Interviewer: A phenylalanine sits among the charged side chains of this site on a sugar phosphate isomerase from Nonomuraea.

The target sequence is: MNEWTTQAVRQTRADPESAHRLFPQAERKGGPRARPALLALLDAGTIEALYRNGDAGERLSILRALPDLDLGPAALPIVEDALRTNDTRLIAAALGPYGSRWLDDHAFRQGVLKCVFMSIPLAEVDGLDRRHDAELTRMLADHAAERRAAGRTVPEDVLERLR

The starting minibinder is: MFSDEEITRALVEAIRQYEGRGLEEVFEAAKELGLIDDSNAERFFREAKKHLKSSILRDEIDYFLERARR

Here is the predicted structure of the unmutated complex.
Amino acid sequence: MNEWTTQAVRQTRADPESAHRLFPQAERKGGPRARPALLALLDAGTIEALYRNGDAGERLSILRALPDLDLGPAALPIVEDALRTNDTRLIAAALGPYGSRWLDDHAFRQGVLKCVFMSIPLAEVDGLDRRHDAELTRMLADHAAERRAAGRTVPEDVLERLR
Amino acid sequence: MFSDEEITRALVEAIRQYEGRGLEEVFEAAKELGLIDDSNAERFFREAKKHLKSSILRDEIDYFLERARR
């Protein structure tokens, strides 16, 4: 860790409220490992506040760090918020290992459909083979039917899921 | 003058065309064509939702209406 990150970790250990000042500047000043290092010191409530107040890059850093933070399902509000955005990077990160582990079946299926809706390749979805069930097939088929009614084609990765 | 059924059908067709782009463009286009206005738009988007089977299209309508209420 560089000197900036060492000081930021020390300050955040002593006072977690420091993260609101330190987290936004951490990647620029501390490099790519600084944000995960700060997040590891924080509870889910503080992490959610950092997410909601953060820019797109800060939000993405949080989503990508979630699998390593040992929060159980407590960060699900962050994942669910990302799935409501139109930012393809946030959506894909929301369906990484943390989202795949903790989202309930309905929310996971909706996340998969959000990827199709946003033209995000289904290869981006962590654990899709494991979590694909008959209800997801029906939901994908309904969406494919809506695309065909609009005179649009259905992407090949979606068609593979309907076979 | 368009009937309620004609307006609903036009919105359903427009929503089916609009993936990944946000429903604000459908709303503005429908206003420009004189199909809806600010006072009746929510009613017509809710009616269109009833005719769509895709879970994600239905959710996107809900998200749009939630944002528009502000």

How do they meet?

Designer: Every structure and binding effect here is a prediction, not a measurement. That phenylalanine is the target's F117, and binder residues E19, I56, L57 and E60 gather against it. Around them, salt bridges join binder R16 to target E146, E19 to R147 and R152, and E60 to K114. The binder has 70 residues, and every target residue we discuss has a higher number.

Interviewer: Assume R16→K and L52→F are introduced. Is binding predicted to drop?

Designer: Yes, it's predicted to drop sharply, and the binder can't be placed reliably. R16, in helix 1, pairs with target E146 and rests against A149, while loop residue L52 only grazes E146. Lysine keeps the charge but may lack arginine's reach, or phenylalanine may crowd the loop. The starting sequence remains the working design.

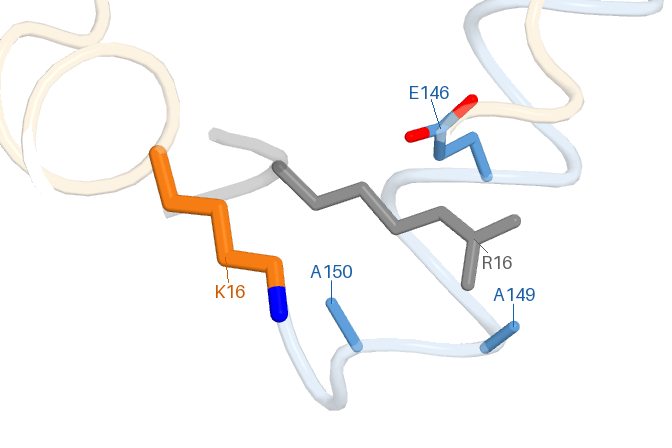
R16→K near target E146, A149 and A150, with the old side chain gray, the new one orange and target residues blue. These views use one predicted model apiece and draw its polar contacts as dashes; the text goes by what most predictions agree on, which may be fewer bonds.

Interviewer: Would I56→V with E60→R hurt the binder's grip?

Designer: Yes, predicted binding is far weaker, with no dependable placement. Both sit in helix 4, where I56 nestles against target L113, K114, F117 and H143. Arginine at 60 would turn the attraction to K114 into repulsion, a plausible cause, though the mutations aren't separated.

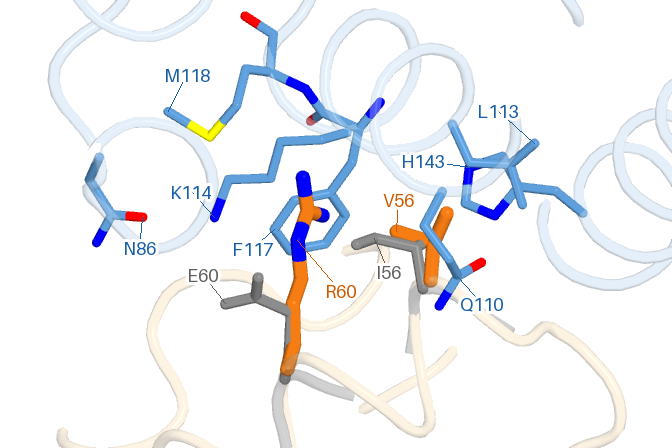
I56→V and E60→R overlaid on the earlier pose, near target L113, K114, F117 and H143.

Interviewer: Quick check on A14→L with R21→K: gain, loss, or wash?

Designer: A predicted wash. Neither position, in helix 1 and the following loop, holds a lasting target contact before or after, which may explain the tolerance. Elsewhere S54 adds a backbone hydrogen bond to target E146, without evident benefit. The variant isn't kept.

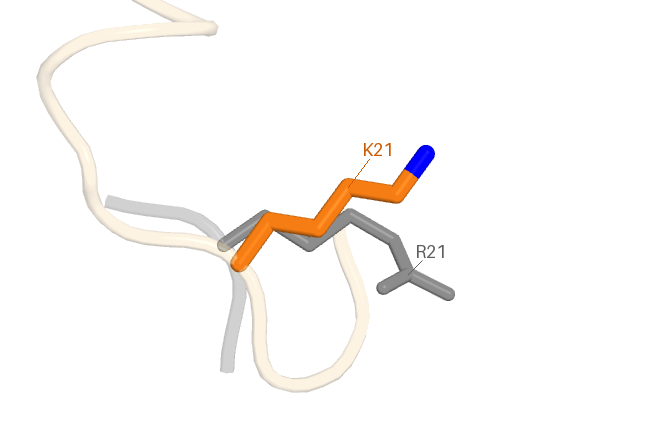
R21→K, with no target residue near enough to draw.

Interviewer: Suppose R16→K comes with I56→T. Does predicted binding fall?

Designer: Yes, steeply, and no convincing complex emerges. Threonine puts a hydroxyl where isoleucine meets target L113 and F117, and burying a polar group without a partner is costly. Lysine could also weaken the bridge to E146.

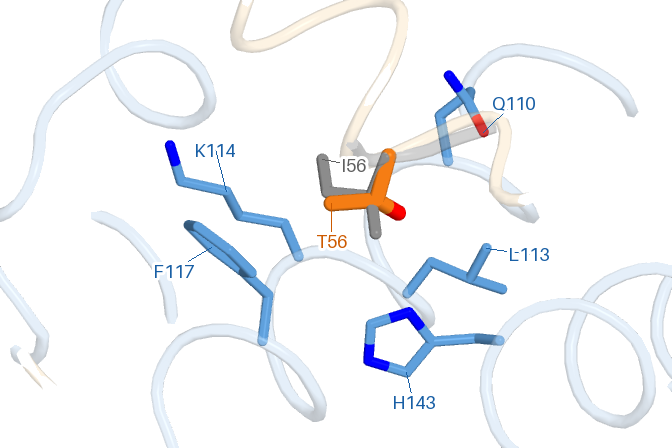
I56→T overlaid on the earlier pose, near target L113, K114, F117 and H143.

Interviewer: Would S54→N and E60→L loosen the hold?

Designer: Yes, greatly in the prediction, leaving the binder's position uncertain. S54, in the loop before helix 4, hydrogen-bonds to target H143, and asparagine may be too long for that. Leucine at 60 could still touch F117 but can't form the salt bridge with K114.

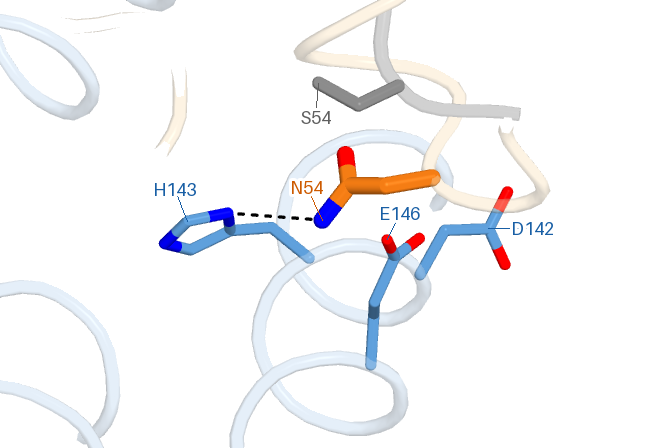
S54→N beside target D142, H143 and E146.

Interviewer: Y18→F with S54→A: gain, loss, or wash?

Designer: A large predicted loss, with no settled binding arrangement. Each mutation removes a hydroxyl. Y18, in helix 1, only brushes target F117 and R152, whereas S54 bonds to H143, so I suspect the serine matters more.

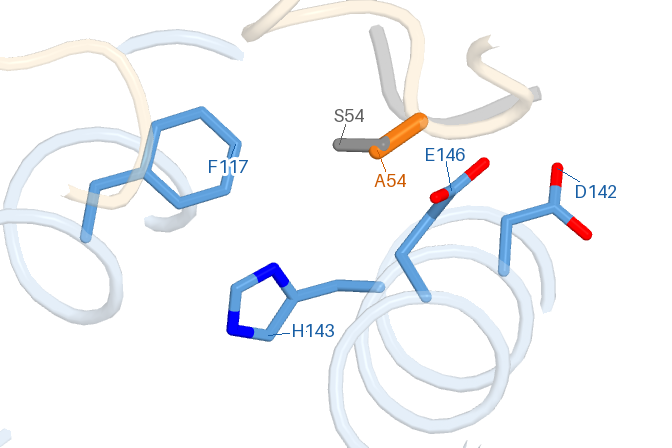
S54→A near target F117, H143 and E146.

Interviewer: Assume L57→W and E60→W go in. Is binding expected to drop?

Designer: Yes, it's expected to drop heavily, and the docking becomes unreliable. Both original side chains lie against target F117 from helix 4. Two tryptophans may be too bulky there, and the charge pairing with K114 is given up.

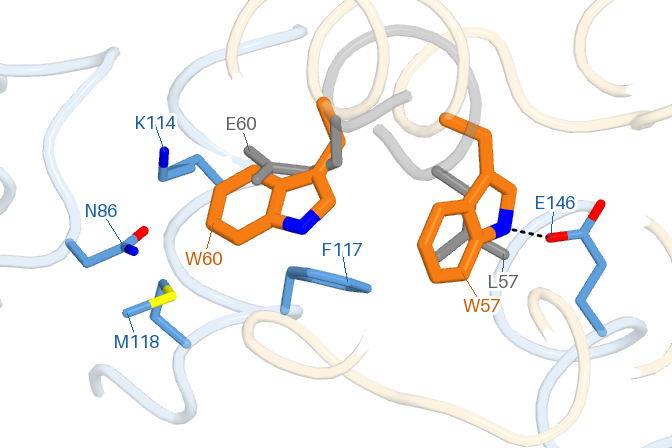
L57→W and E60→W near target K114, F117, M118 and E146.

Interviewer: Would E19→P with S54→G hurt the grip?

Designer: Yes, modelled binding is much weaker, without a credible placement. Proline removes the loop carboxylate that pairs with target R147 and R152, and restricts the backbone. Glycine removes the hydroxyl facing H143 and may make its own loop too flexible.

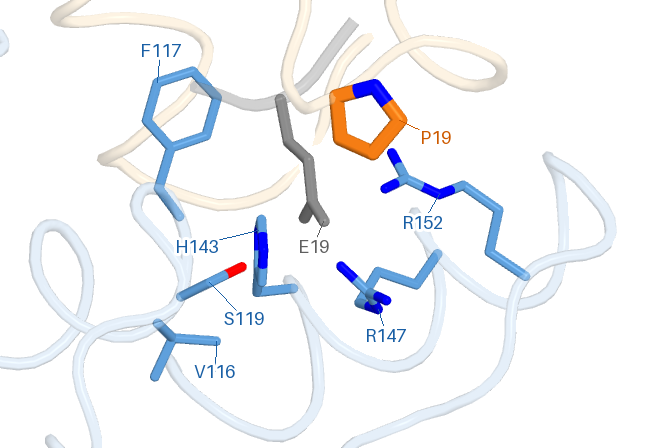
E19→P overlaid on the earlier pose, near target F117, R147 and R152.

Interviewer: Gain, loss, or wash for S55→K with I56→W?

Designer: A severe computed loss, with the complex left uncertain. S55, at the start of helix 4, just skims target Q110, L113 and M139. Lysine adds length and charge there, while tryptophan may overfill the space isoleucine occupies between L113, F117 and H143.

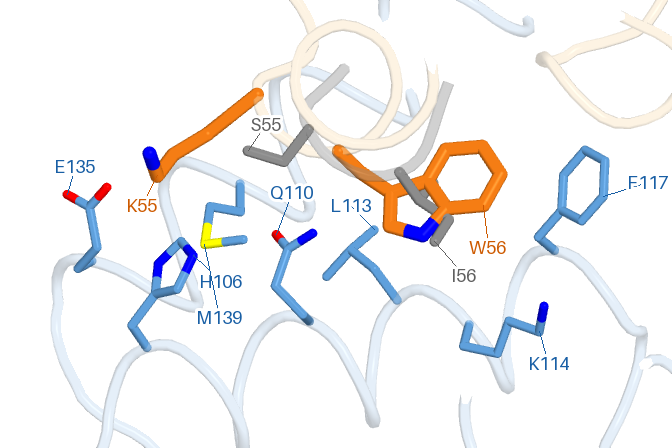
S55→K and I56→W near target Q110, L113, F117 and M139.

Interviewer: Suppose Y18→F is paired with L52→K. Is a drop predicted?

Designer: Yes, a large one, with no trustworthy placement. Both original residues touch the target only lightly, so the contacts don't explain it. They may help maintain the binder's own shape.

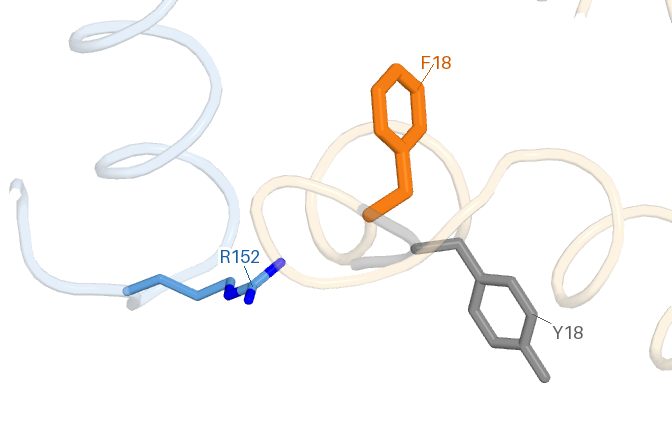
Y18→F overlaid on the earlier pose, near target R152.

Interviewer: Would R16→Y with L57→Y hurt the binder's grip?

Designer: No, it's predicted to improve. Y16 trades the salt bridge with target E146 for a hydrogen bond, lies against E146 and A150, and makes a backbone hydrogen bond with R152. Y57 keeps leucine's contacts with F117 and E146 and adds H143. Elsewhere, binder L23 reaches F117 and E24 bonds to N86. A flat ring with a polar tip seems to suit this mixed surface, though neither tyrosine can be credited alone. Both enter the working design.

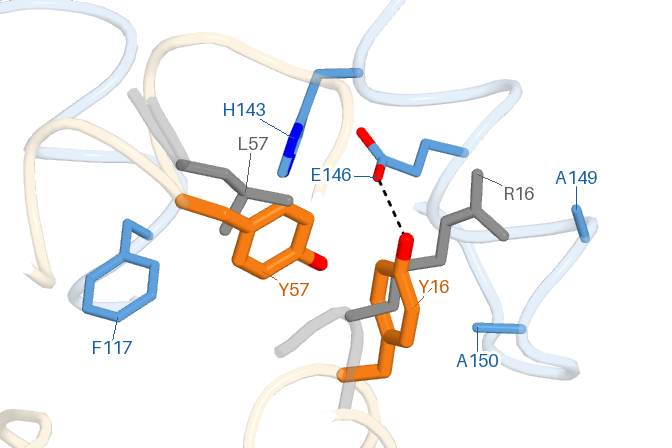
R16→Y and L57→Y near target F117, H143, E146 and A150.

Interviewer: Quick check on E19→W with R67→E: gain, loss, or wash?

Designer: A big predicted loss, and the binder has no clear placement. In the working design E19 pairs with target R152, while R67, in helix 4, bonds to the backbone of R84 and contacts T85 and N86. Glutamate might ease R67's repulsion from K114, but the replacements can't reproduce those polar links.

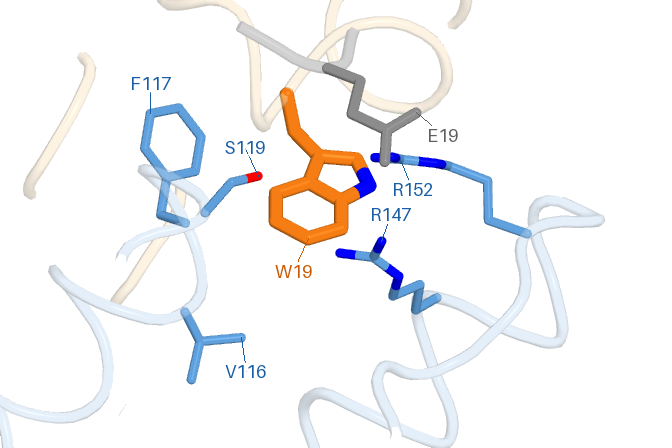
E19→W overlaid on the earlier pose, near target F117, R147 and R152.

Interviewer: Assume R21→K and I56→V are introduced together. Is binding predicted to drop?

Designer: No, it's predicted to rise substantially. V56 keeps target L113, F117 and H143 and exchanges K114 for V116, while K21 stays peripheral. Binder E13 gains a salt bridge to R152 as E19 loses its own. The smaller valine may let the helix seat better, but this pair doesn't isolate it. Its earlier failure could reflect E60→R or the absence of the two new tyrosines. Both mutations are carried forward.

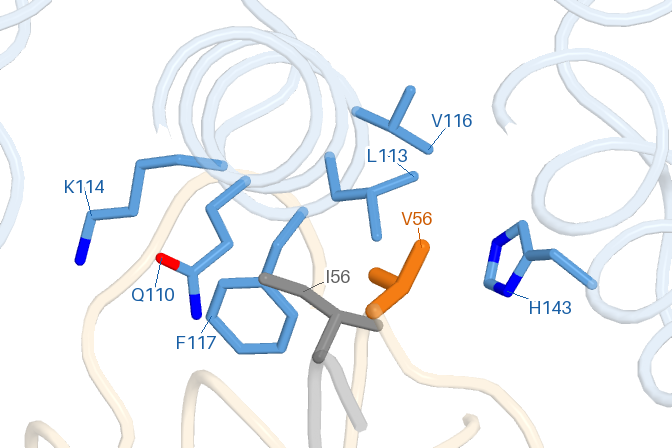
I56→V among target L113, K114, V116, F117 and H143.

Interviewer: Would S54→Q with R70→H weaken the hold?

Designer: Yes, predicted binding falls a long way, with no reliable complex. R70, the binder's terminal residue, has no persistent target contact here. S54 fits against H143 and hydrogen-bonds to it. Variants with larger and smaller replacements all fare badly, suggesting that serine's size and hydroxyl both matter, although each carries a second mutation.

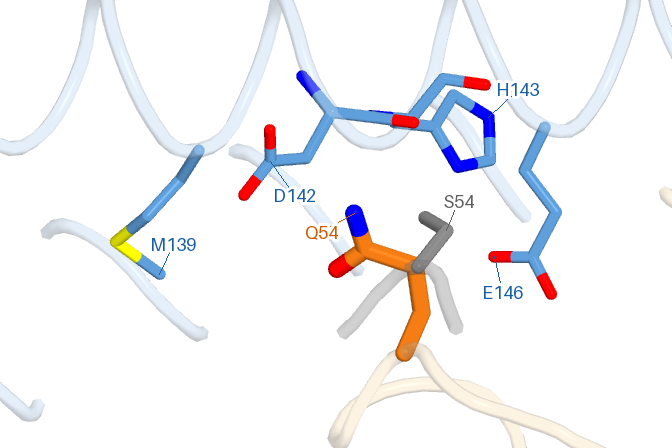
S54→Q near target M139, D142, H143 and E146.

Interviewer: Y16→M with E19→D: gain, loss, or wash?

Designer: A large modelled loss. Methionine still lies against target E146 and A150 but lacks tyrosine's hydrogen bond to E146. Aspartate, one carbon shorter than glutamate, bonds to S119 instead of pairing with R147. Reach may therefore matter as much as charge.

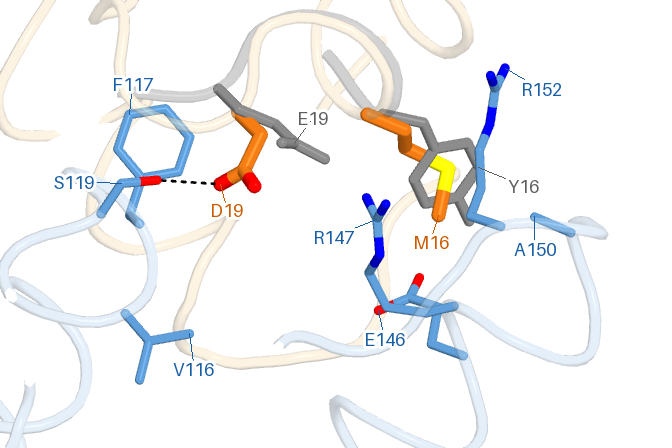
Y16→M and E19→D near target S119, E146, R147 and A150.

Interviewer: Suppose V56→F and Y57→L go in. Does expected binding fall?

Designer: Yes, by a wide margin. F56 contacts target Q110 and K114 but gives up V116 and H143. L57 retains only F117, losing H143, E146 and a hydrogen bond to R147. Helix 1 also loses polar links through E13 and Y16, so redistributing bulk at the centre may shift the whole binder.

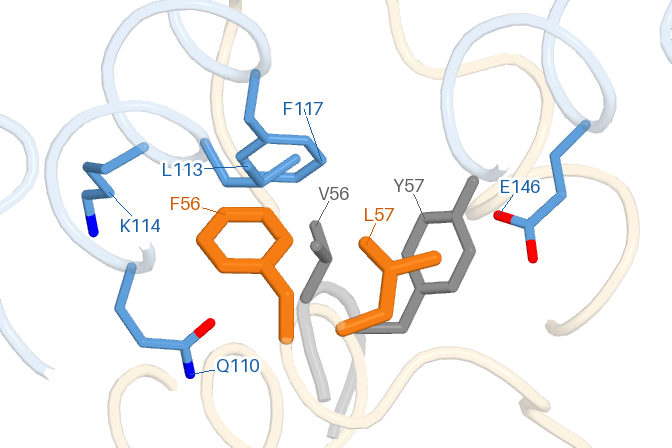
V56→F and Y57→L near target Q110, L113, F117 and E146, with the old binder overlaid on the new pose.

Interviewer: Would H51→T with R67→H hurt the grip?

Designer: Yes, it's predicted to weaken considerably. Position 51, in helix 3, hardly meets target E146 either way. Histidine at 67 loses the hydrogen bond to R84's backbone, and binder L23, V56 and Y63 each lose a contact. Arginine's length may secure this edge despite the like charge of K114 nearby. The working design is unchanged.

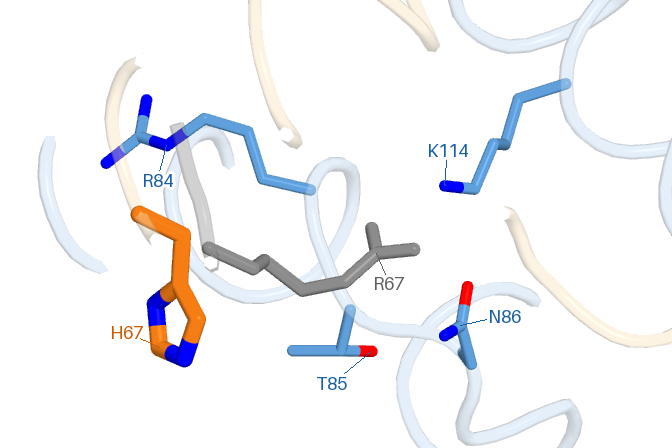
R67→H near target R84, T85, N86 and K114.

Interviewer: Quick check on Y18→A with Y63→F: gain, loss, or wash?

Designer: A predicted gain. A18 sits against target F117, which tyrosine only brushed. F63, in helix 4, keeps the contacts with R84 and K114, so the hydroxyl looks dispensable. Binder Q17 also meets R152, and D59 bonds to Q110. A small residue at 18 may allow a closer approach than tyrosine or phenylalanine, but the gain belongs to the pair. Both are kept.

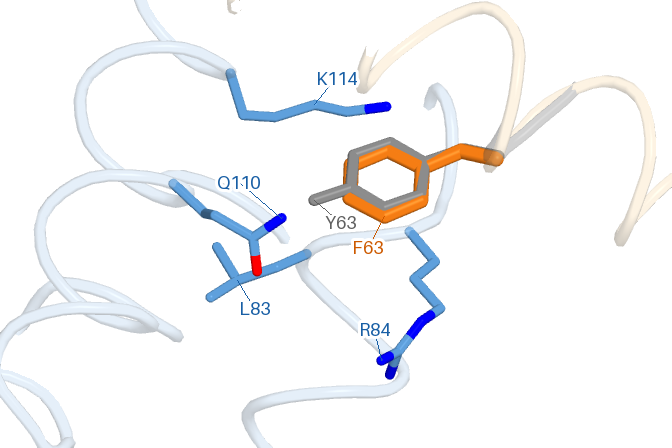
Y63→F near target L83, R84, Q110 and K114.

Interviewer: Which design comes out best overall?

Designer: The one carrying R16→Y, Y18→A, R21→K, I56→V, L57→Y and Y63→F. It's predicted to bind far better than the start, with a confidently modelled interface.

Its sequence is: MFSDEEITRALVEAIYQAEGKGLEEVFEAAKELGLIDDSNAERFFREAKKHLKSSVYRDEIDFFLERARR

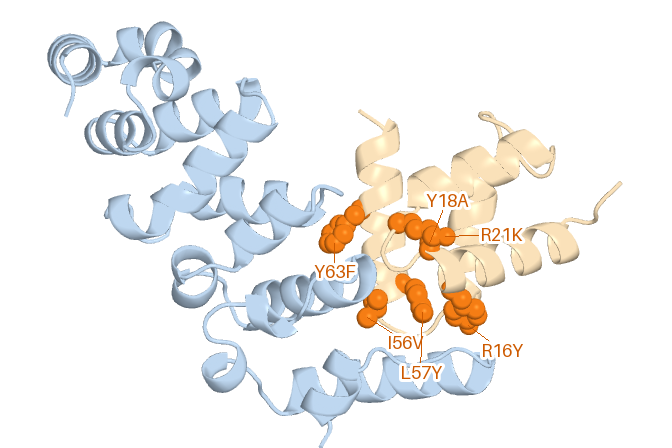
The final complex, with the target pale blue, the binder pale orange and side chains that differ from the start as orange spheres.

Interviewer: What does this target want from a binder?

Designer: The predictions favor compact nonpolar side chains around target F117: valine at binder position 56, which also meets L113, V116 and H143, and alanine at 18. Beside them they favor tyrosines at 16 and 57, which offer broad contact and hydrogen bonds to target E146 and R147.

The preferred polar contacts are serine at 54 for target H143, glutamate at 19 for R147, glutamate at 60 for K114, and arginine at 67 for R84's backbone. At the rim, binder F63 rests against R84 and K114, and E13 pairs with R152.

Because the mutations come in pairs, each single-position preference is an inference. With that limit, the predictions argue against large aromatics or a polar residue at 56, tryptophans at 57 and 60, replacing S54, and shortening, neutralizing or reversing the charged side chains at 19, 60 and 67.